# A helical minibinder against a RusA family endonuclease

The target is a RusA family crossover junction endodeoxyribonuclease from Nocardiaceae: MTRSGTTYTLDIPHERPPMTANDQRRATWPQVRVAKSRTASDVAWMARQAKLQPIPGPVRVTVTWWAPNARRRDPDCLGPWCKAALDALVSCGVLVDDSSRFVLSVTQEIRLDRENPRITITLEPEEGDHA

The starting design is an 85-residue minibinder: HEEEKEGREIFKLRDKIFDLLEILIRLVEERGEDEEDVEEYFEEIEELLEKAENPEFSKDDIKEIIKEVIELIEEILKDFKRKKQ

Folding the sequences together gives this model.
Amino acid sequence: MTRSGTTYTLDIPHERPPMTANDQRRATWPQVRVAKSRTASDVAWMARQAKLQPIPGPVRVTVTWWAPNARRRDPDCLGPWCKAALDALVSCGVLVDDSSRFVLSVTQEIRLDRENPRITITLEPEEGDHA
Amino acid sequence: HEEEKEGREIFKLRDKIFDLLEILIRLVEERGEDEEDVEEYFEEIEELLEKAENPEFSKDDIKEIIKEVIELIEEILKDFKRKKQ
Repeated sequence: MTRSGTTYTLDIPHERPPMTANDQRRATWPQVRVAKSRTASDVAWMARQAKLQPIPGPVRVTVTWWAPNARRRDPDCLGPWCKAALDALVSCGVLVDDSSRFVLSVTQEIRLDRENPRITITLEPEEGDHA
Repeated sequence: HEEEKEGREIFKLRDKIFDLLEILIRLVEERGEDEEDVEEYFEEIEELLEKAENPEFSKDDIKEIIKEVIELIEEILKDFKRKKQ
């Protein structure tokens, strides 16, 4: 499959998400609010620092948690993080919106990086079938 | 480069705000305090953070606002602890 456009990667220098899906199910409303705000703030600030330009067409999104250890984790534990991150990208103007028309897929990955744990967002623009 | 270092410095300062908010929430919950008080704290802090997100502000201005937010939260924590004594 041939891709078009430039791939963009944002590096969020946090060792772990503030809240996994399991954490959120147990959390109080204020805890969820702060965790969402932290993610939104991180993503918006790092997008601004990277001078990420608006992407007018659809994208495929990959969110990778480079975890600090090999502890067993569910591959979808990043759901709350991904939702907050996409909302932030829309709010700061990088994405048009986060509907299926503009976000074609969201892939969550967990990999290991003991030396530099972090979370990355990769945005792969794809020329839409509708201009 | 100098611009990238300053951006990372501001990121760490903003991160401290959220660390302090997590501490505040935990203290409120441990002591069984009213959720209404927590809401008032968040509203005030969010107004200041929105001010800091103005794209027309220089990084020096943003740093100053963020430091003011940190001082505000630290004062709230101090008052909260004094109330318990």

The site is largely helical. It runs from the target's Trp29, Pro30 and Val34, past Arg38, Ser41 and Asp42, to Trp45 and Arg48. The binder lays its first helix along this surface, with further contacts from its second and third helices. All structures and binding outcomes described here are computational predictions, and none has been measured. Each round tests a mutation on the current lead, the best design up to that point.

## Around Arg48 and Trp45

Round 1 tests N54Q, which leaves predicted binding essentially unchanged. Asn54, in a binder loop, only grazes the target's Arg48, and glutamine does the same. The longer amide finds no new partner, and the starting design remains the current lead.

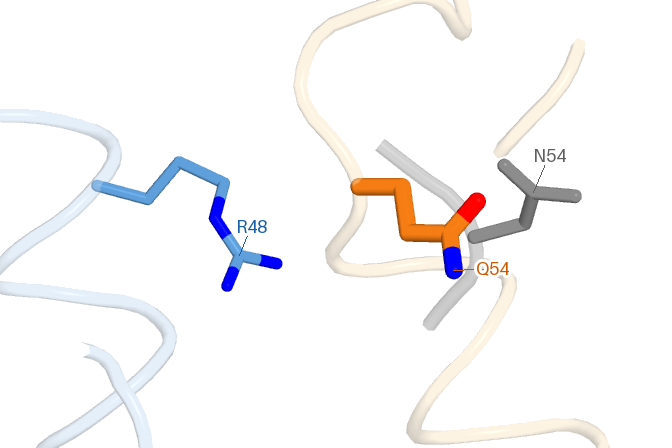
N54Q beside the target's Arg48, with the old side chain in gray, the new one in orange and target residues in blue. Here and below, any dashes link polar atoms that lie close in one sampled model; the discussion ignores those that don't recur across predictions.

In round 2, G7Y scores level with the current lead. Tyrosine keeps the backbone hydrogen bond that Gly7 makes to the target's Trp45 and adds contact with Trp45 and Gln49. Meanwhile the binder's Lys59 loses its hydrogen bond to Gln49, so gain and loss may cancel. Glycine stays.

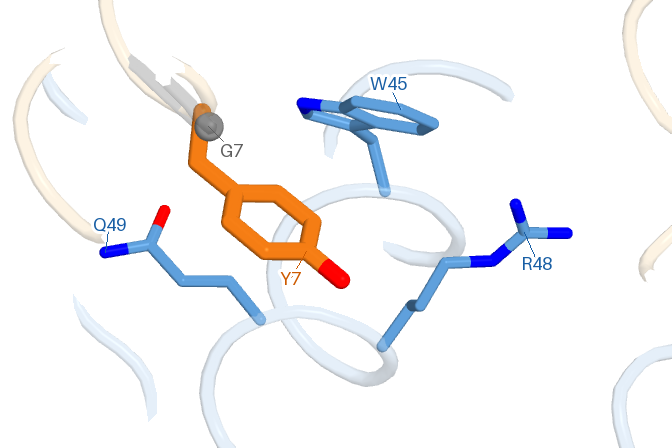
G7Y with the target's Trp45, Arg48 and Gln49.

## The charged residues Arg38, Asp42 and Arg33

D15Q, in round 3, is predicted to improve binding. The binder's Asp15 forms a salt bridge with the target's Arg38, but it also sits close to the negative charge of the target's Asp42. Glutamine is neutral, and its amide can both donate and accept hydrogen bonds, so it engages both residues. Relief of the repulsion probably outweighs the lost salt bridge. Elsewhere, the binder's Glu39 settles against the target's Trp29, and its Phe18 loses a backbone hydrogen bond to Arg38. This design becomes the current lead.

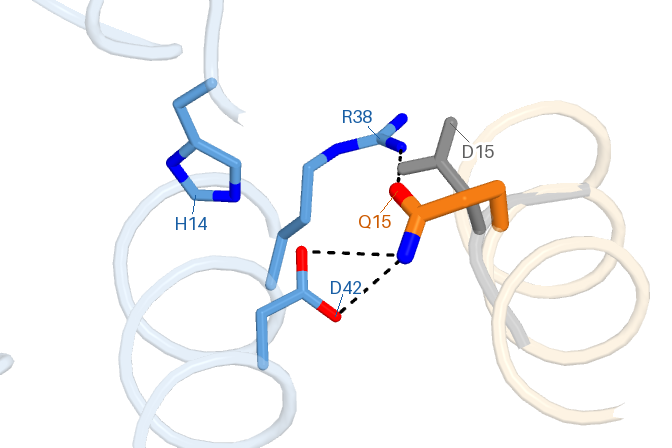
D15Q with the target's His14, Arg38 and Asp42.

Round 4 brings E39D, and the design ranks neither better nor worse. Glu39, on the binder's second helix, rests against the target's Trp29, whereas the shorter aspartate forms a salt bridge with the target's Arg33. The two interactions appear to be of similar value, and Glu39 is retained.

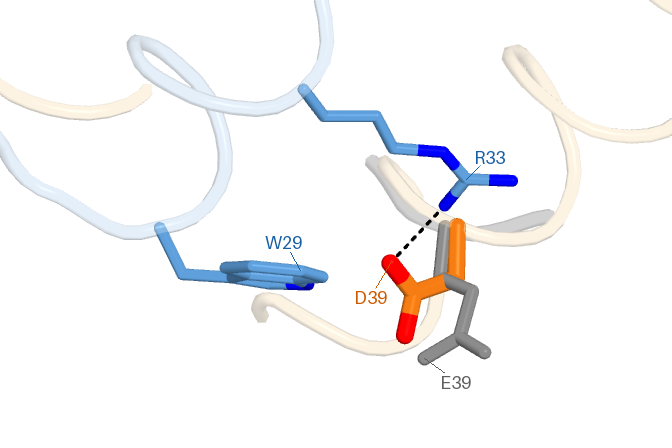
E39D with the target's Trp29 and Arg33.

## Ser41, Trp45 and the binder's third helix

With R14W, round 5 ranks worse than the current lead. Arg14, on the binder's first helix, donates a hydrogen bond to the target's Ser41 and lies against Trp45. Tryptophan touches both but makes no hydrogen bond. Although new contacts appear elsewhere, the binder's Asp19 and Glu22 lose their salt bridges to the target's Arg38, and its Phe11 parts from Met46. A broad, rigid ring may disturb how the helix sits. The mutation is dropped.

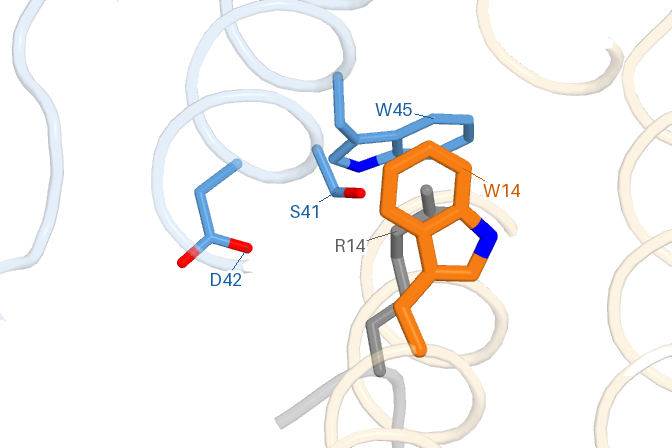
R14W with the target's Ser41, Asp42 and Trp45.

Round 6 tries R14H, which scores far below the current lead. Histidine makes no lasting contact with the target, so arginine's interactions with Ser41 and Trp45 go unreplaced, and the binder's Lys59 also lets go of Gln49. The short, polar ring seems poorly suited to this surface, and small gains at the target's Trp29 and Arg33 do not compensate. Arg14 is carried into the next round.

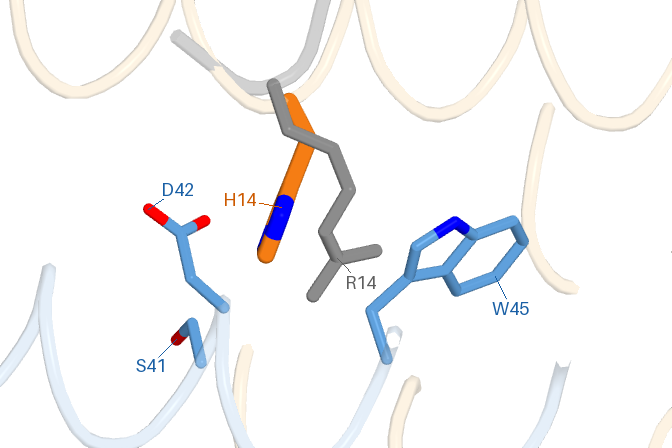
R14H with the target's Ser41, Asp42 and Trp45.

K63R, in round 7, makes no appreciable difference to predicted binding. Neither lysine nor arginine at this position on the binder's third helix engages the target consistently, and the charge is conserved. The current lead stands.

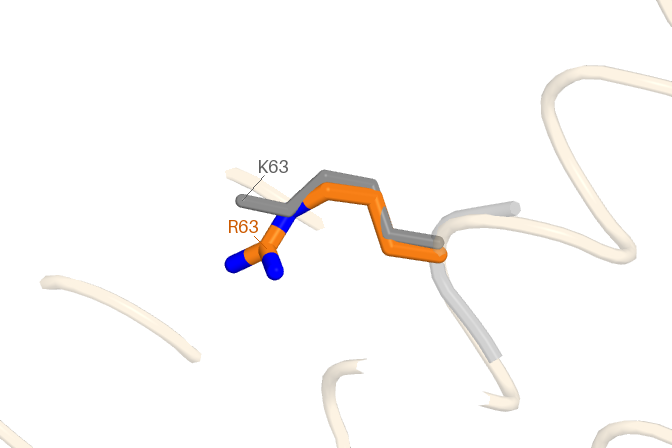
K63R, with no target residue near enough to be drawn.

In round 8, the neighboring mutation I62R is predicted to impair binding. The binder's Ile62 presents a branched hydrocarbon to the target's Trp45. Arginine fails to hold that contact, and the hydrogen bond from the binder's Lys59 to Gln49 disappears too. The likely cost is lost nonpolar cover for the indole ring, perhaps compounded by placing a positive charge near the target's Arg48. Isoleucine is kept.

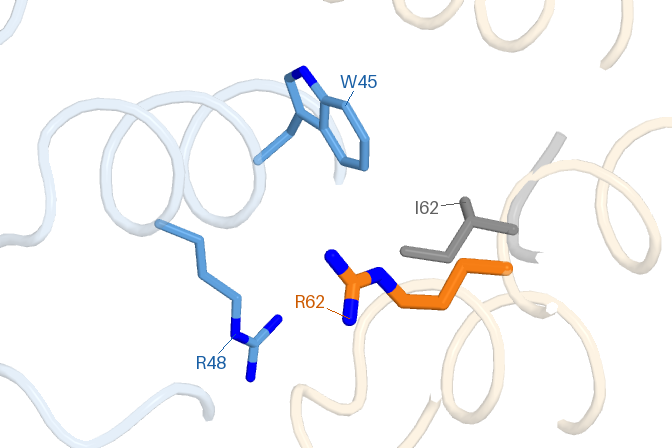
I62R with the target's Trp45 and Arg48.

## Along the target helix from Pro30 to Asp42

Round 9 introduces I25R, which ranks alongside the current lead. The binder's Ile25 covers the target's Pro30 and Val34. Arginine preserves both contacts, presumably through its aliphatic stem, and also reaches Gln31. Other interactions are reshuffled: the binder's Arg14 gains a salt bridge to the target's Asp42, while its Asp19 and Glu22 lose theirs to Arg38. With no net benefit, the mutation is not adopted.

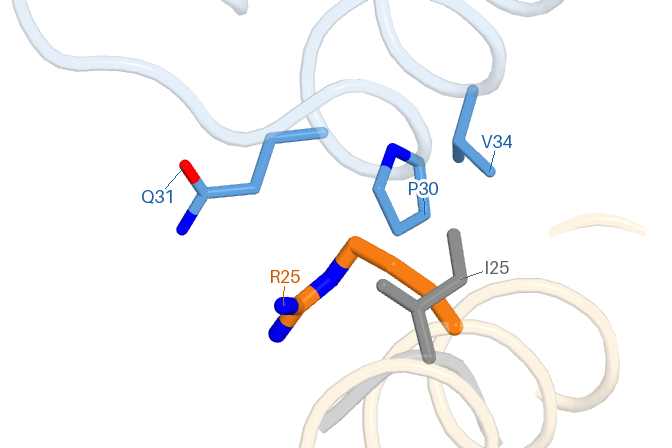
I25R with the target's Pro30, Gln31 and Val34.

E22S scores below the current lead in round 10. The binder's Glu22 pairs with the target's Arg38, whereas serine is short and uncharged and merely brushes Val34. Losing the salt bridge is the simplest explanation, though it also vanishes in round 9 without a net penalty, so the reduced size of the side chain may matter as well. Glu22 remains.

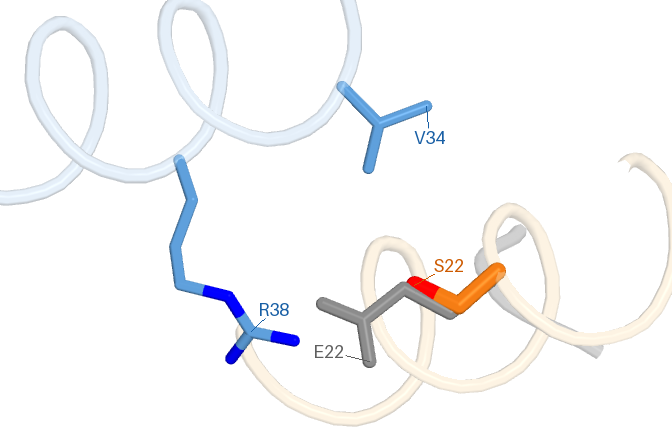
E22S with the target's Val34 and Arg38.

For F18L, in round 11, predicted binding holds steady. The binder's Phe18 spreads across the target's Ser37, Arg38 and Ser41, and leucine keeps the contacts with Ser37 and Arg38. The binder also shifts on the target, gaining contact with Trp29, Arg33 and Val34 while loosening at Pro13, Trp45 and Met46. A smaller hydrophobic residue thus seems tolerable, in a somewhat different pose. The current lead keeps phenylalanine.

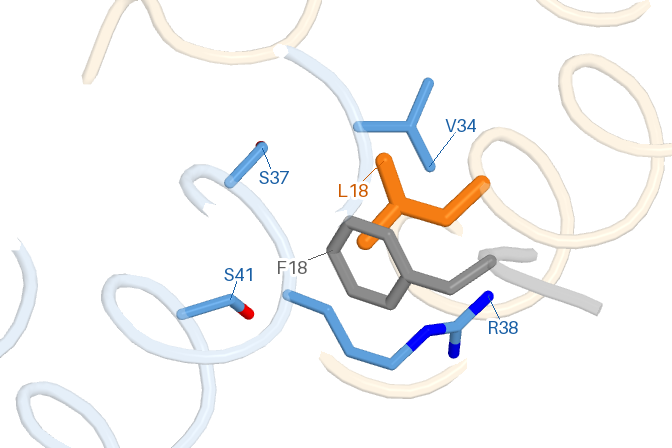
F18L with the target's Val34, Ser37, Arg38 and Ser41.

Round 12 tests Q15H, and the design ranks far worse. The binder's Gln15 hydrogen-bonds to both Arg38 and Asp42 of the target, while histidine keeps only the bond to Asp42. Its ring probably cannot span the pair as a flexible amide does, although that loss alone hardly explains so large a drop. Gln15 is retained.

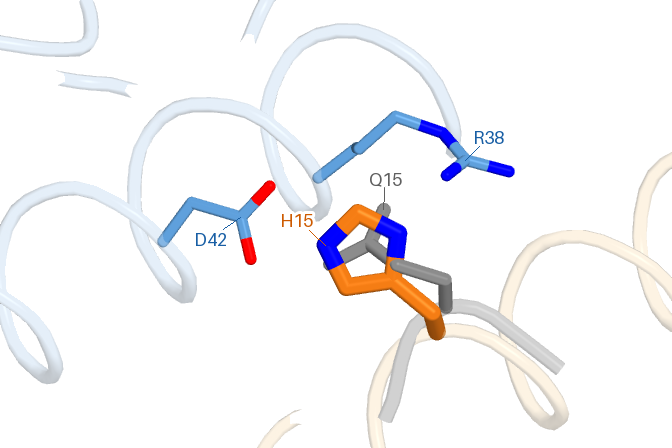
Q15H with the target's Arg38 and Asp42.

I25W, in round 13, is predicted to impair binding. Tryptophan maintains isoleucine's contacts with the target's Pro30 and Val34 and adds one with Trp29. However, the binder's Glu29 loses its hydrogen bonds to the target's Thr28 and Gln31, and its Glu39 leaves Trp29. Since flexible arginine is tolerated here, the rigid bulk of the indole may be what displaces these neighbors. Ile25 stays.

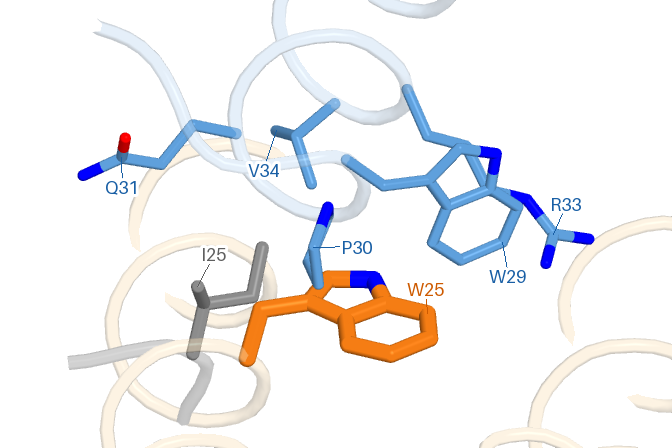
I25W with the target's Trp29, Pro30, Gln31, Arg33 and Val34.

In round 14, F18Q ranks worse than the current lead. Of the target residues that phenylalanine covers, glutamine keeps Arg38 and gives up Ser37 and Ser41. The binder gains contacts around the target's Trp29 and Pro30, but its Phe11 pulls away from Asp42, Trp45 and Met46. Taken with the neutral result for leucine, this suggests that position 18 needs a nonpolar surface more than an aromatic ring. The mutation is discarded.

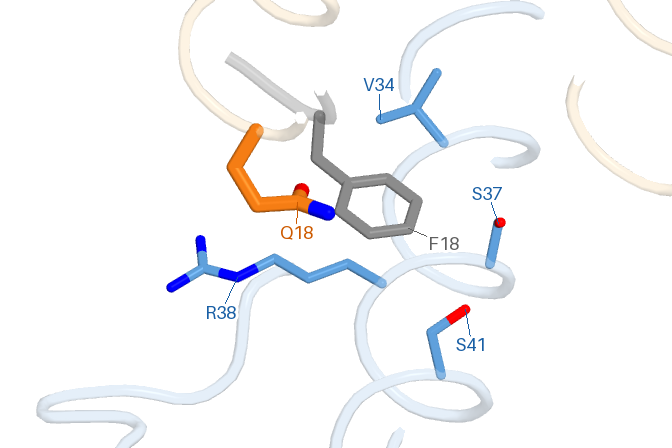
F18Q with the target's Val34, Ser37, Arg38 and Ser41.

## From Ser41 to Met46

Round 15 makes R14L, which scores above the current lead. Leucine gives up arginine's hydrogen bond to the target's Ser41 and its contact with Trp45, and simply nestles against Ser41. The binder's Val38 now meets the target's Trp29, and its Glu53 touches Ala44 and hydrogen-bonds to Ser91. In exchange, the binder's Phe11 loses Met46, its Asp19 loses Arg38 and its Glu29 loses Gln31.

Several of these shifts also accompany R14W, so the contacts explain the gain only in part. A compact aliphatic side chain that favors helices plausibly seats the binder better than long, charged arginine or either ring. The design becomes the current lead, carrying D15Q+R14L.

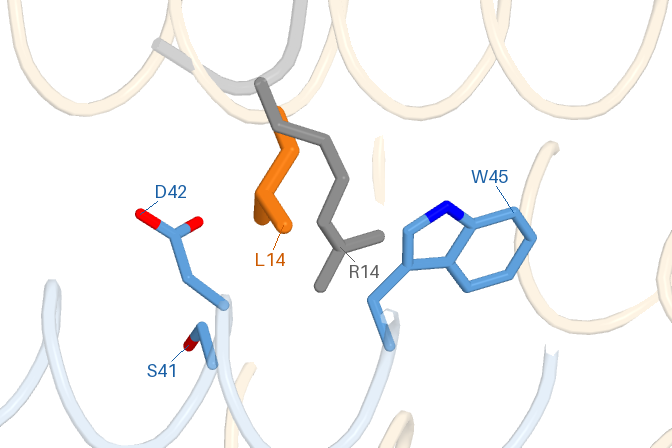
R14L with the target's Ser41, Asp42 and Trp45.

F11W, in round 16, is predicted to improve binding. The binder's Phe11 sits among the target's Pro13, Asp42 and Trp45. Tryptophan keeps all of these contacts and extends to Met46, restoring one lost in the previous round. The larger ring probably fills this mostly nonpolar patch more completely, and the mutation is kept.

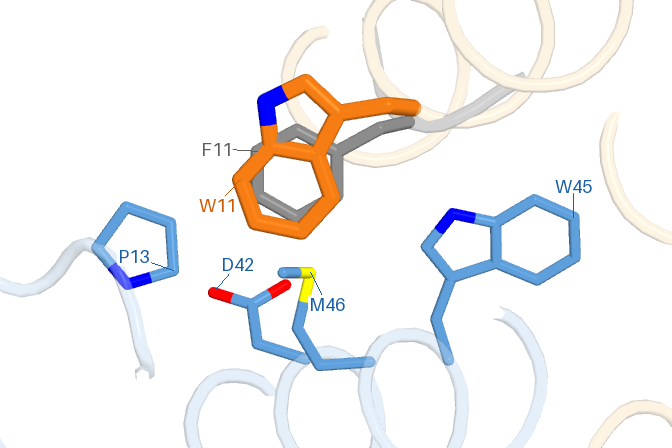
F11W with the target's Pro13, Asp42, Trp45 and Met46.

## What the target wants from a binder

The best design overall carries F11W+R14L+D15Q. It ranks far better than the starting design, and its interface is predicted with confidence.

Its sequence is: HEEEKEGREIWKLLQKIFDLLEILIRLVEERGEDEEDVEEYFEEIEELLEKAENPEFSKDDIKEIIKEVIELIEEILKDFKRKKQ

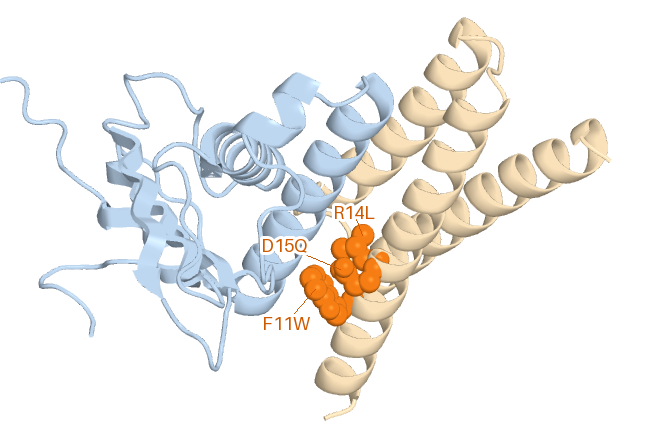
The whole final complex, with the target in pale blue, the binder in pale orange and the side chains that differ from the start as orange spheres.

The predictions favor an interface built on the binder's first helix. Position 11 does best with a large aromatic residue against the target's Pro13, Trp45 and Met46. Position 14 prefers a compact aliphatic residue over Ser41, and position 15 a neutral amide that can bond to both Arg38 and Asp42. Position 18 calls for a hydrophobic side chain, while position 25 accepts isoleucine or arginine over Pro30 and Val34. Glutamate is preferred to serine at position 22, although its salt bridge does not persist in the final model.

The other helices support this core. The binder's Ile62 joins its Ile10 against the target's Trp45, and its Val38, Glu39 and Phe42 gather around the target's Trp29. The changes tried at binder positions 7, 39, 54 and 63 make little predicted difference.

The predictions argue against an acid facing the target's Asp42, histidine at binder positions 14 or 15, and polar replacements such as glutamine at 18 or arginine at 62. Bulk also needs the right setting: tryptophan is disfavored at positions 14 and 25, and favored at 11, where the target appears to have room for it.